Client: My target is a stress-response A/B barrel domain-containing protein from Bacteroidota. The site spans strands near its C-terminus, the helix before them and neighbouring loops.

The target sequence is: MKFYRPIVILVTVAMFMLTSCESSTNSPEKGIITHTVFFKLKHPKGSEAEKEFLAQAVALKSINTVMNMTQVTEIGQKNDFDLGLTMQFKNQADYDTYSNHPDHVEFVKNVWDKEVVDFMEIDYIVE

My starting antibody Fv is: VH: EVQLVESGAEVKKPGSSVKVSCKASGYTFSNYATHWVRQAPGQGLEWMGGIYLGRGYTYYAQKFQGRVTITADESTSTAYMELSSLRSEDTAVYYCARPKRNRLGVLAVWGQGTTVTVSS VL: QSALTQPASVSGSLGQSVTISCTGTSSDIGDYGLFSWYQQHPGKAPNLMIYETKRHSGVSNRFSGSKSGNTASLTISGLQAEDEADYYCSSIVSLSDRVFGGGTKLTVL

Consultant: All structures and changes in binding here are computed predictions, with no measurement behind them. Numbering is sequential along each chain. I call antibody residues heavy or light, and the rest belong to the target.

At the start, light Leu95 rests against Trp112, Asp113, Val116 and Phe119, while heavy Arg55 and heavy Arg103 form salt bridges with Glu121.

Client: What happens in the first round, with heavy P99G and R103S in CDR-H3 and light I92T in CDR-L3?

Consultant: Together they are expected to enhance affinity, and this becomes the working design. Heavy Ser103 trades the arginine's contacts with Phe119 and Glu121 for a hydrogen bond to Asp118. Heavy position 99 has no steady contact either way, and light Thr92 still meets Val117. Elsewhere, heavy Tyr52 reaches Phe119, heavy Asn102 hydrogen-bonds to Asn79, and the heavy Leu104 backbone bonds to Asp118. No single mutation can take the credit.

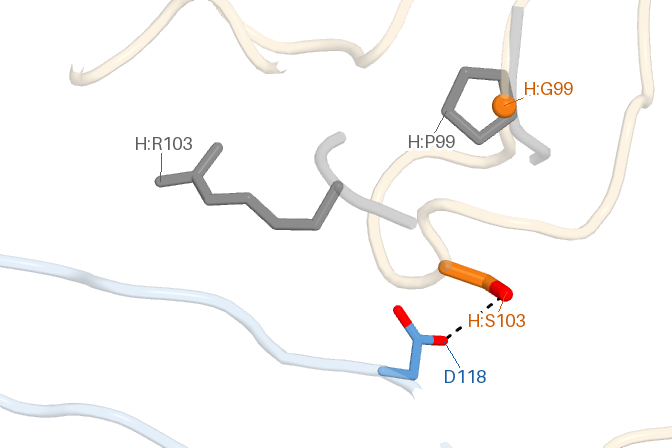
Heavy R103S and P99G with Asp118, the old binder laid onto the new pose, showing old side chains in gray, new ones in orange and target residues in blue. Each close-up shows one of several predicted models, with close polar atoms joined by dashes; only those that persist from model to model count as bonds in the text.

Client: What about heavy R101K in CDR-H3?

Consultant: Predicted affinity is about unchanged, so the working design stays. The arginine only grazes Met120 and the lysine finds no steady partner, suggesting there is little to lose at this stage.

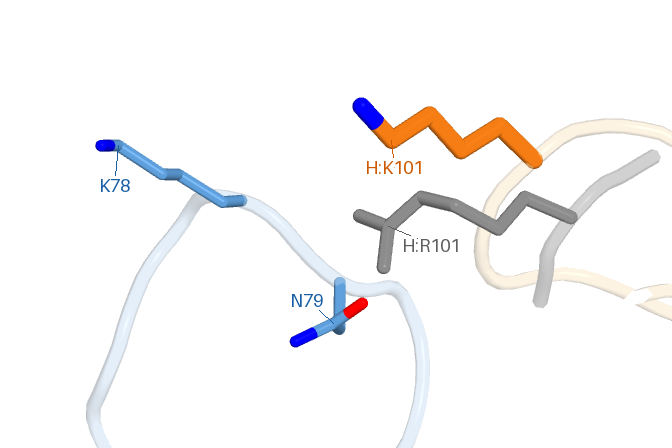
Heavy R101K with target Lys78 and Asn79.

Client: And heavy N102K with light S94T and L95D?

Consultant: That variant underperforms badly in silico, and its pose is too uncertain to assign contacts. In the working design, heavy Asn102 bonds to Asn79, light Ser94 touches Lys114, and light Leu95 lies on a largely hydrophobic patch. Burying an aspartate there is plausibly costly, though the other mutations may contribute.

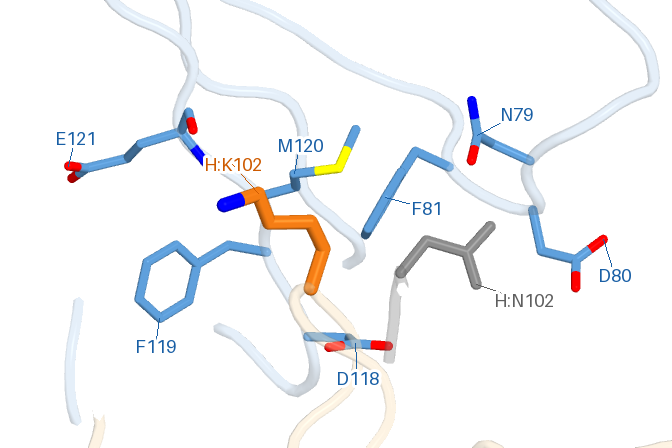
Heavy N102K laid onto the earlier pose, with Asn79, Asp80 and Phe81.

Client: How do light S94T and R98V fare in CDR-L3?

Consultant: They are expected to reduce affinity and are dropped. Light Thr94 keeps Lys114 and adds Lys42, while light Val98 loses the arginine's faint touch on Val117. Light Leu95 also loses its backbone hydrogen bond to Asp113, but the heavy chain gains contacts, so the cause is unclear.

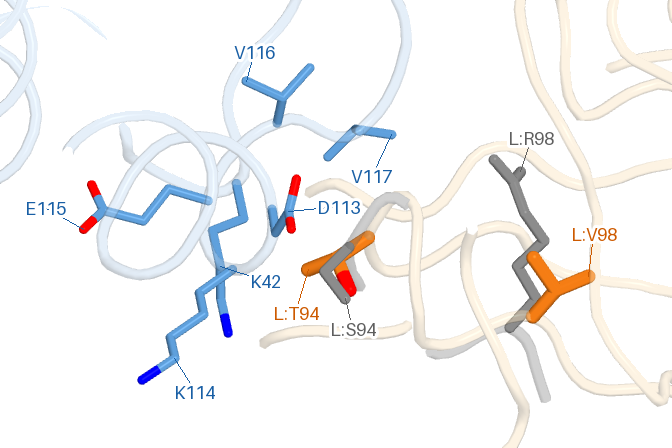
Light S94T and R98V with Lys42, Lys114 and Val117.

Client: What does light S96E do in that loop?

Consultant: It outperforms the working design by a wide margin in silico and is carried forward. The serine merely brushes Asp113, whereas the longer glutamate lies against it and forms a salt bridge with Lys114. Heavy Arg101 also gains contact with Met120 and a hydrogen bond to the Glu121 backbone. These gains apparently outweigh the like charge of Asp113 and the loss of heavy Arg55's contacts with Tyr95.

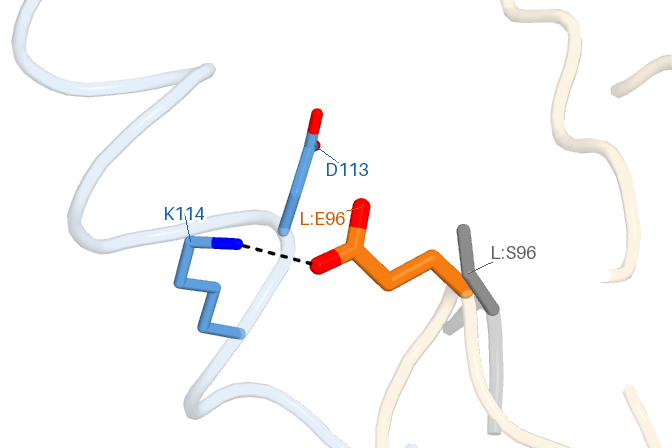
Light S96E with Asp113 and Lys114.

Client: Suppose heavy S103R restores the arginine, alongside light L95I?

Consultant: Affinity is expected to fall, so neither is kept. Heavy Arg103 replaces the serine's hydrogen bond with salt bridges to Asp80 and Asp118, and light Ile95 retains the leucine's contacts. However, the pose shifts, heavy Arg101 lets go of Met120 and Glu121, and heavy Asn102 loses its bond to Asn79. The new charge pairs may not repay that disruption.

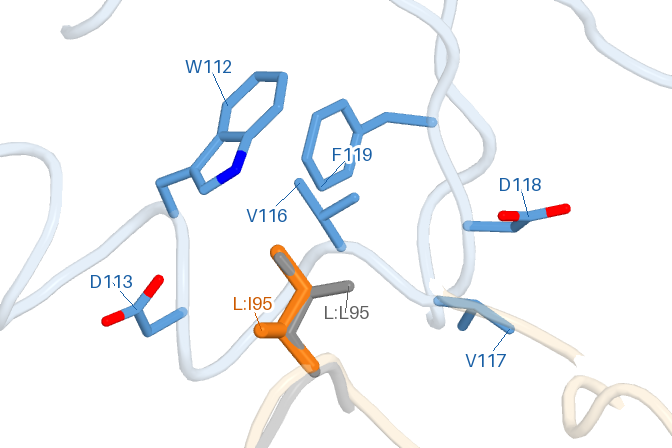
Light L95I with Trp112, Val116 and Phe119.

Client: What comes of heavy L53A and Y57R in CDR-H2?

Consultant: This pair is expected to enhance affinity and joins the working design. Heavy Ala53 gives up the leucine's packing against Phe119 and Glu121. Heavy Arg57 forms a salt bridge with Glu121, which the tyrosine hardly reaches, and heavy Arg55 pairs with it too. That carboxylate seems to prefer positive neighbours to a hydrophobic one.

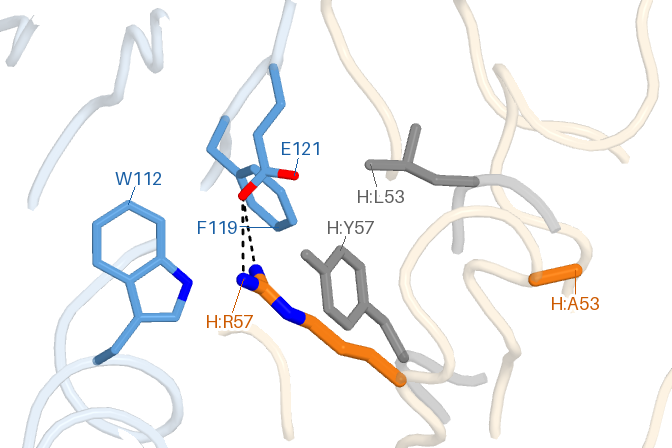
Heavy Y57R and L53A with Trp112, Phe119 and Glu121.

Client: And light Y32M in CDR-L1 with light S94W?

Consultant: They are expected to reduce affinity sharply, and no reliable pose emerges. In the working design, light Tyr32 lies along Lys42, His43 and Pro44, and light Ser94 sits against Lys114. Losing the flat ring or crowding in a tryptophan could each be responsible.

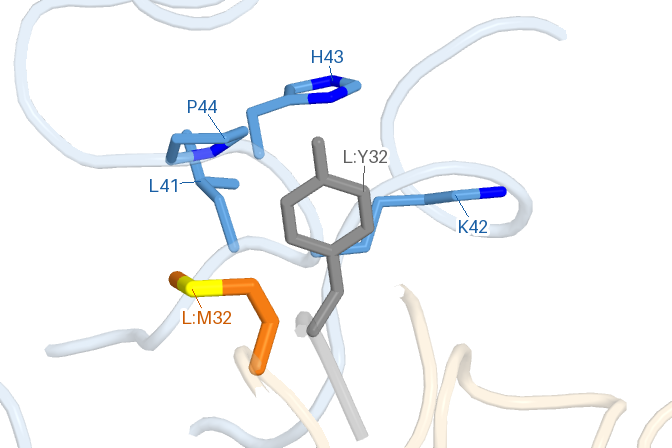
Light Y32M with Lys42, His43 and Pro44.

Client: How about heavy Y59F and S103F with light S94T?

Consultant: In silico, this round underperforms severely. Heavy position 59 still meets Asp113, and light position 94 still meets Lys114. Heavy Phe103 exchanges the hydrogen bond to Asp118 for packing against Phe119, while other packing on Glu121, Met120 and Lys42 disappears. Depriving Asp118 of a polar partner may be part of the cost.

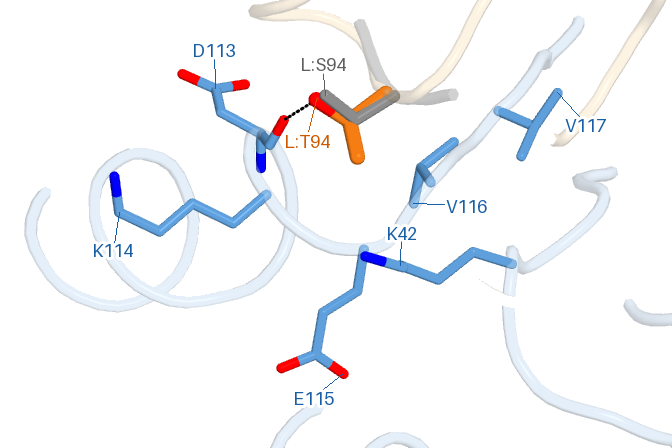
Light S94T with Lys42, Asp113 and Lys114.

Client: What follows from heavy L104A and G105Y with light T92V?

Consultant: The combination is expected to reduce affinity. Heavy Ala104 keeps its backbone bond to Asp118 but no longer reaches Phe119, and light Val92 has less contact with Val117 than the threonine. Heavy Tyr105 leans on Asp118, which the glycine only skims, but that apparently fails to compensate.

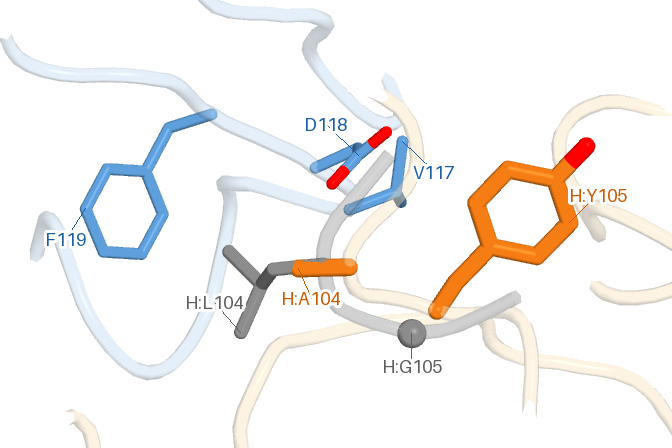
Heavy L104A and G105Y with Val117, Asp118 and Phe119.

Client: And light T92F with light E96N?

Consultant: They underperform heavily in silico. Light Asn96 loses the salt bridge to Lys114 and scarcely meets Asp113, while light Phe92, despite its size, only grazes Val117. This fits a role for the negative charge, although the two mutations are not separated.

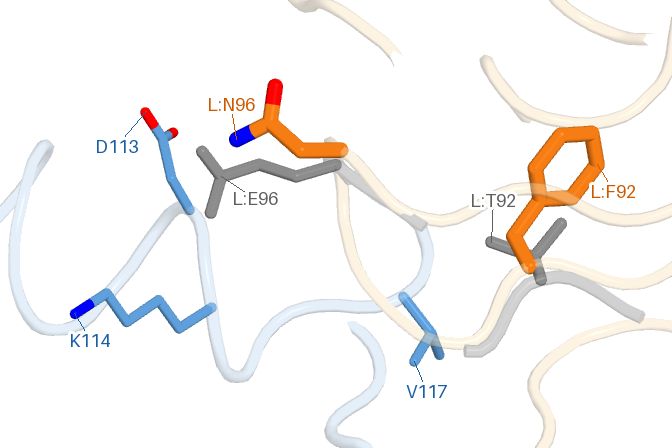
Light E96N and T92F with Asp113, Lys114 and Val117.

Client: What about heavy R57S, R101P and L104A?

Consultant: Reduced affinity is expected. Each removes an interaction: heavy Ser57 the salt bridge to Glu121, heavy Pro101 the contacts with Met120 and the Glu121 backbone, and heavy Ala104 the packing against Phe119. Gains elsewhere, including a salt bridge from light Glu52 to Lys40, seem insufficient.

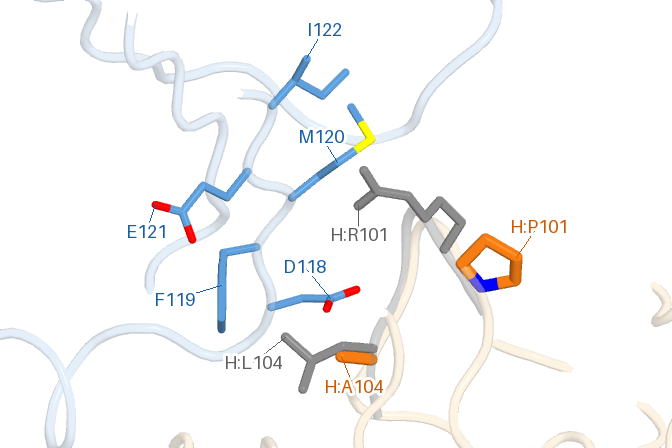
Heavy L104A and R101P with Phe119, Met120 and Glu121.

Client: How does heavy G105R do with light E96Y?

Consultant: The pair is expected to reduce affinity greatly. Unlike the glycine, heavy Arg105 forms salt bridges with Asp80 and Asp118, but it also presses against the positive Lys40. Light Tyr96 hydrogen-bonds to Asp113 and forfeits the bridge to Lys114, and heavy Tyr52 leaves Phe119. Repulsion and lost contacts may both matter.

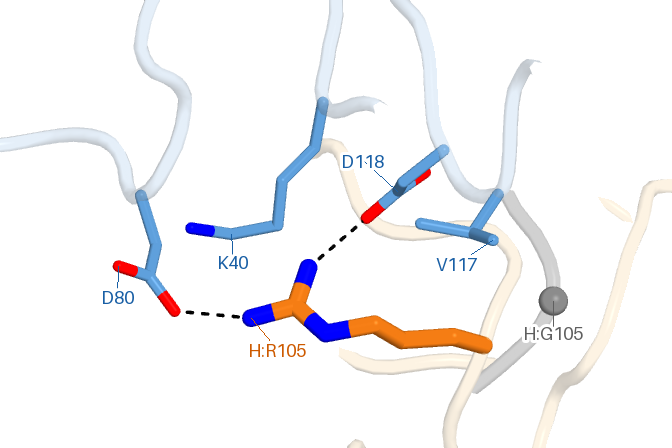
Heavy G105R with Lys40, Asp80 and Asp118.

Client: And heavy R57V alone?

Consultant: It underperforms in silico. The short, neutral valine makes no steady contact where the arginine pairs with Glu121, and CDR-H3 loses packing on Met120 and Phe81. As a lone mutation, it supports the value of this arginine, probably through its salt bridge.

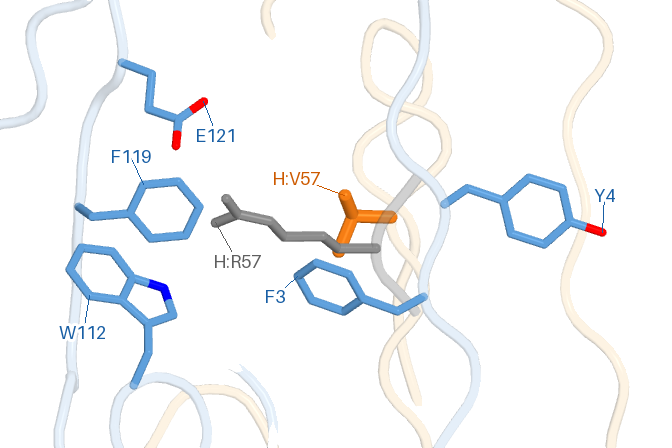
Heavy R57V with Trp112, Phe119 and Glu121.

Client: What about heavy Y52K with light L95I?

Consultant: A large reduction in affinity is expected. Heavy Lys52 loses the tyrosine's packing against Phe119 and hardly reaches Glu121. Light Ile95 keeps the leucine's packing but loses the backbone bond to Asp113, and heavy Asn102 loses its bond to Asn79. The missing aromatic contact is a plausible cause, though not an isolated one.

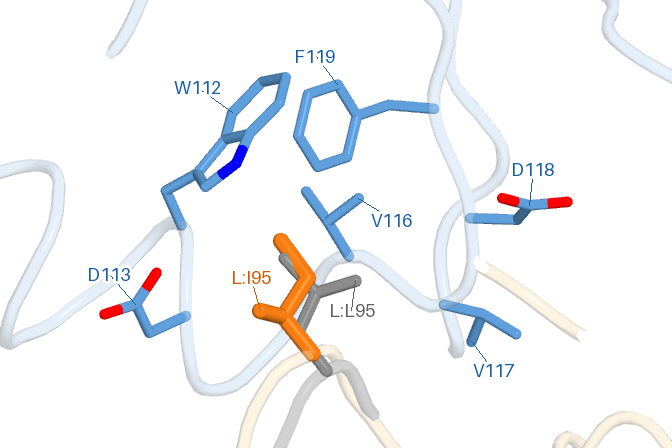
Light L95I with Trp112, Asp113, Val116 and Phe119.

Client: Which design is best overall?

Consultant: It is the working design from round seven, which far outperforms the start in silico and has a confidently predicted interface. It carries heavy L53A, Y57R, P99G and R103S, plus light I92T and S96E.

Its sequence is: VH: EVQLVESGAEVKKPGSSVKVSCKASGYTFSNYATHWVRQAPGQGLEWMGGIYAGRGRTYYAQKFQGRVTITADESTSTAYMELSSLRSEDTAVYYCARGKRNSLGVLAVWGQGTTVTVSS VL: QSALTQPASVSGSLGQSVTISCTGTSSDIGDYGLFSWYQQHPGKAPNLMIYETKRHSGVSNRFSGSKSGNTASLTISGLQAEDEADYYCSSTVSLEDRVFGGGTKLTVL

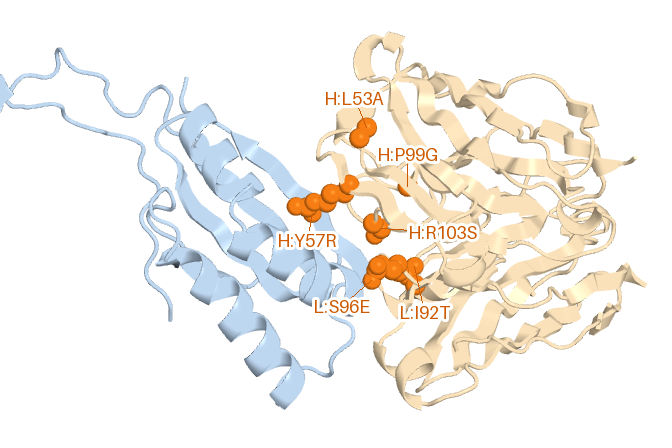
The final complex, with the target pale blue, the binder pale orange and side chains that differ from the start as orange spheres.

Client: So what does this target want from a binder?

Consultant: The predictions favor a hydrophobic centre flanked by matched charges. Light Leu95 covers Trp112, Val116 and Phe119 and makes backbone bonds to Asp113 and Val116, while heavy Tyr52 and heavy Leu104 also press on Phe119. Glutamate at light 96 pairs with Lys114, and arginines at heavy 55 and 57 pair with Glu121. Light Glu96 and heavy Arg57 have the clearest support, from single mutations.

With less certainty, they favor small polar residues at heavy 102 and 103 for Asn79 and Asp118, an aromatic ring at light 32 for the Lys42 to Pro44 loop, and compact side chains at light 92 and 94.

They argue against charge in the hydrophobic centre, trimming heavy Leu104 and adding bulk at heavy 103 or 105, although those mutations appear only in combinations. A new salt bridge looks worthwhile only when most of the surrounding contacts survive.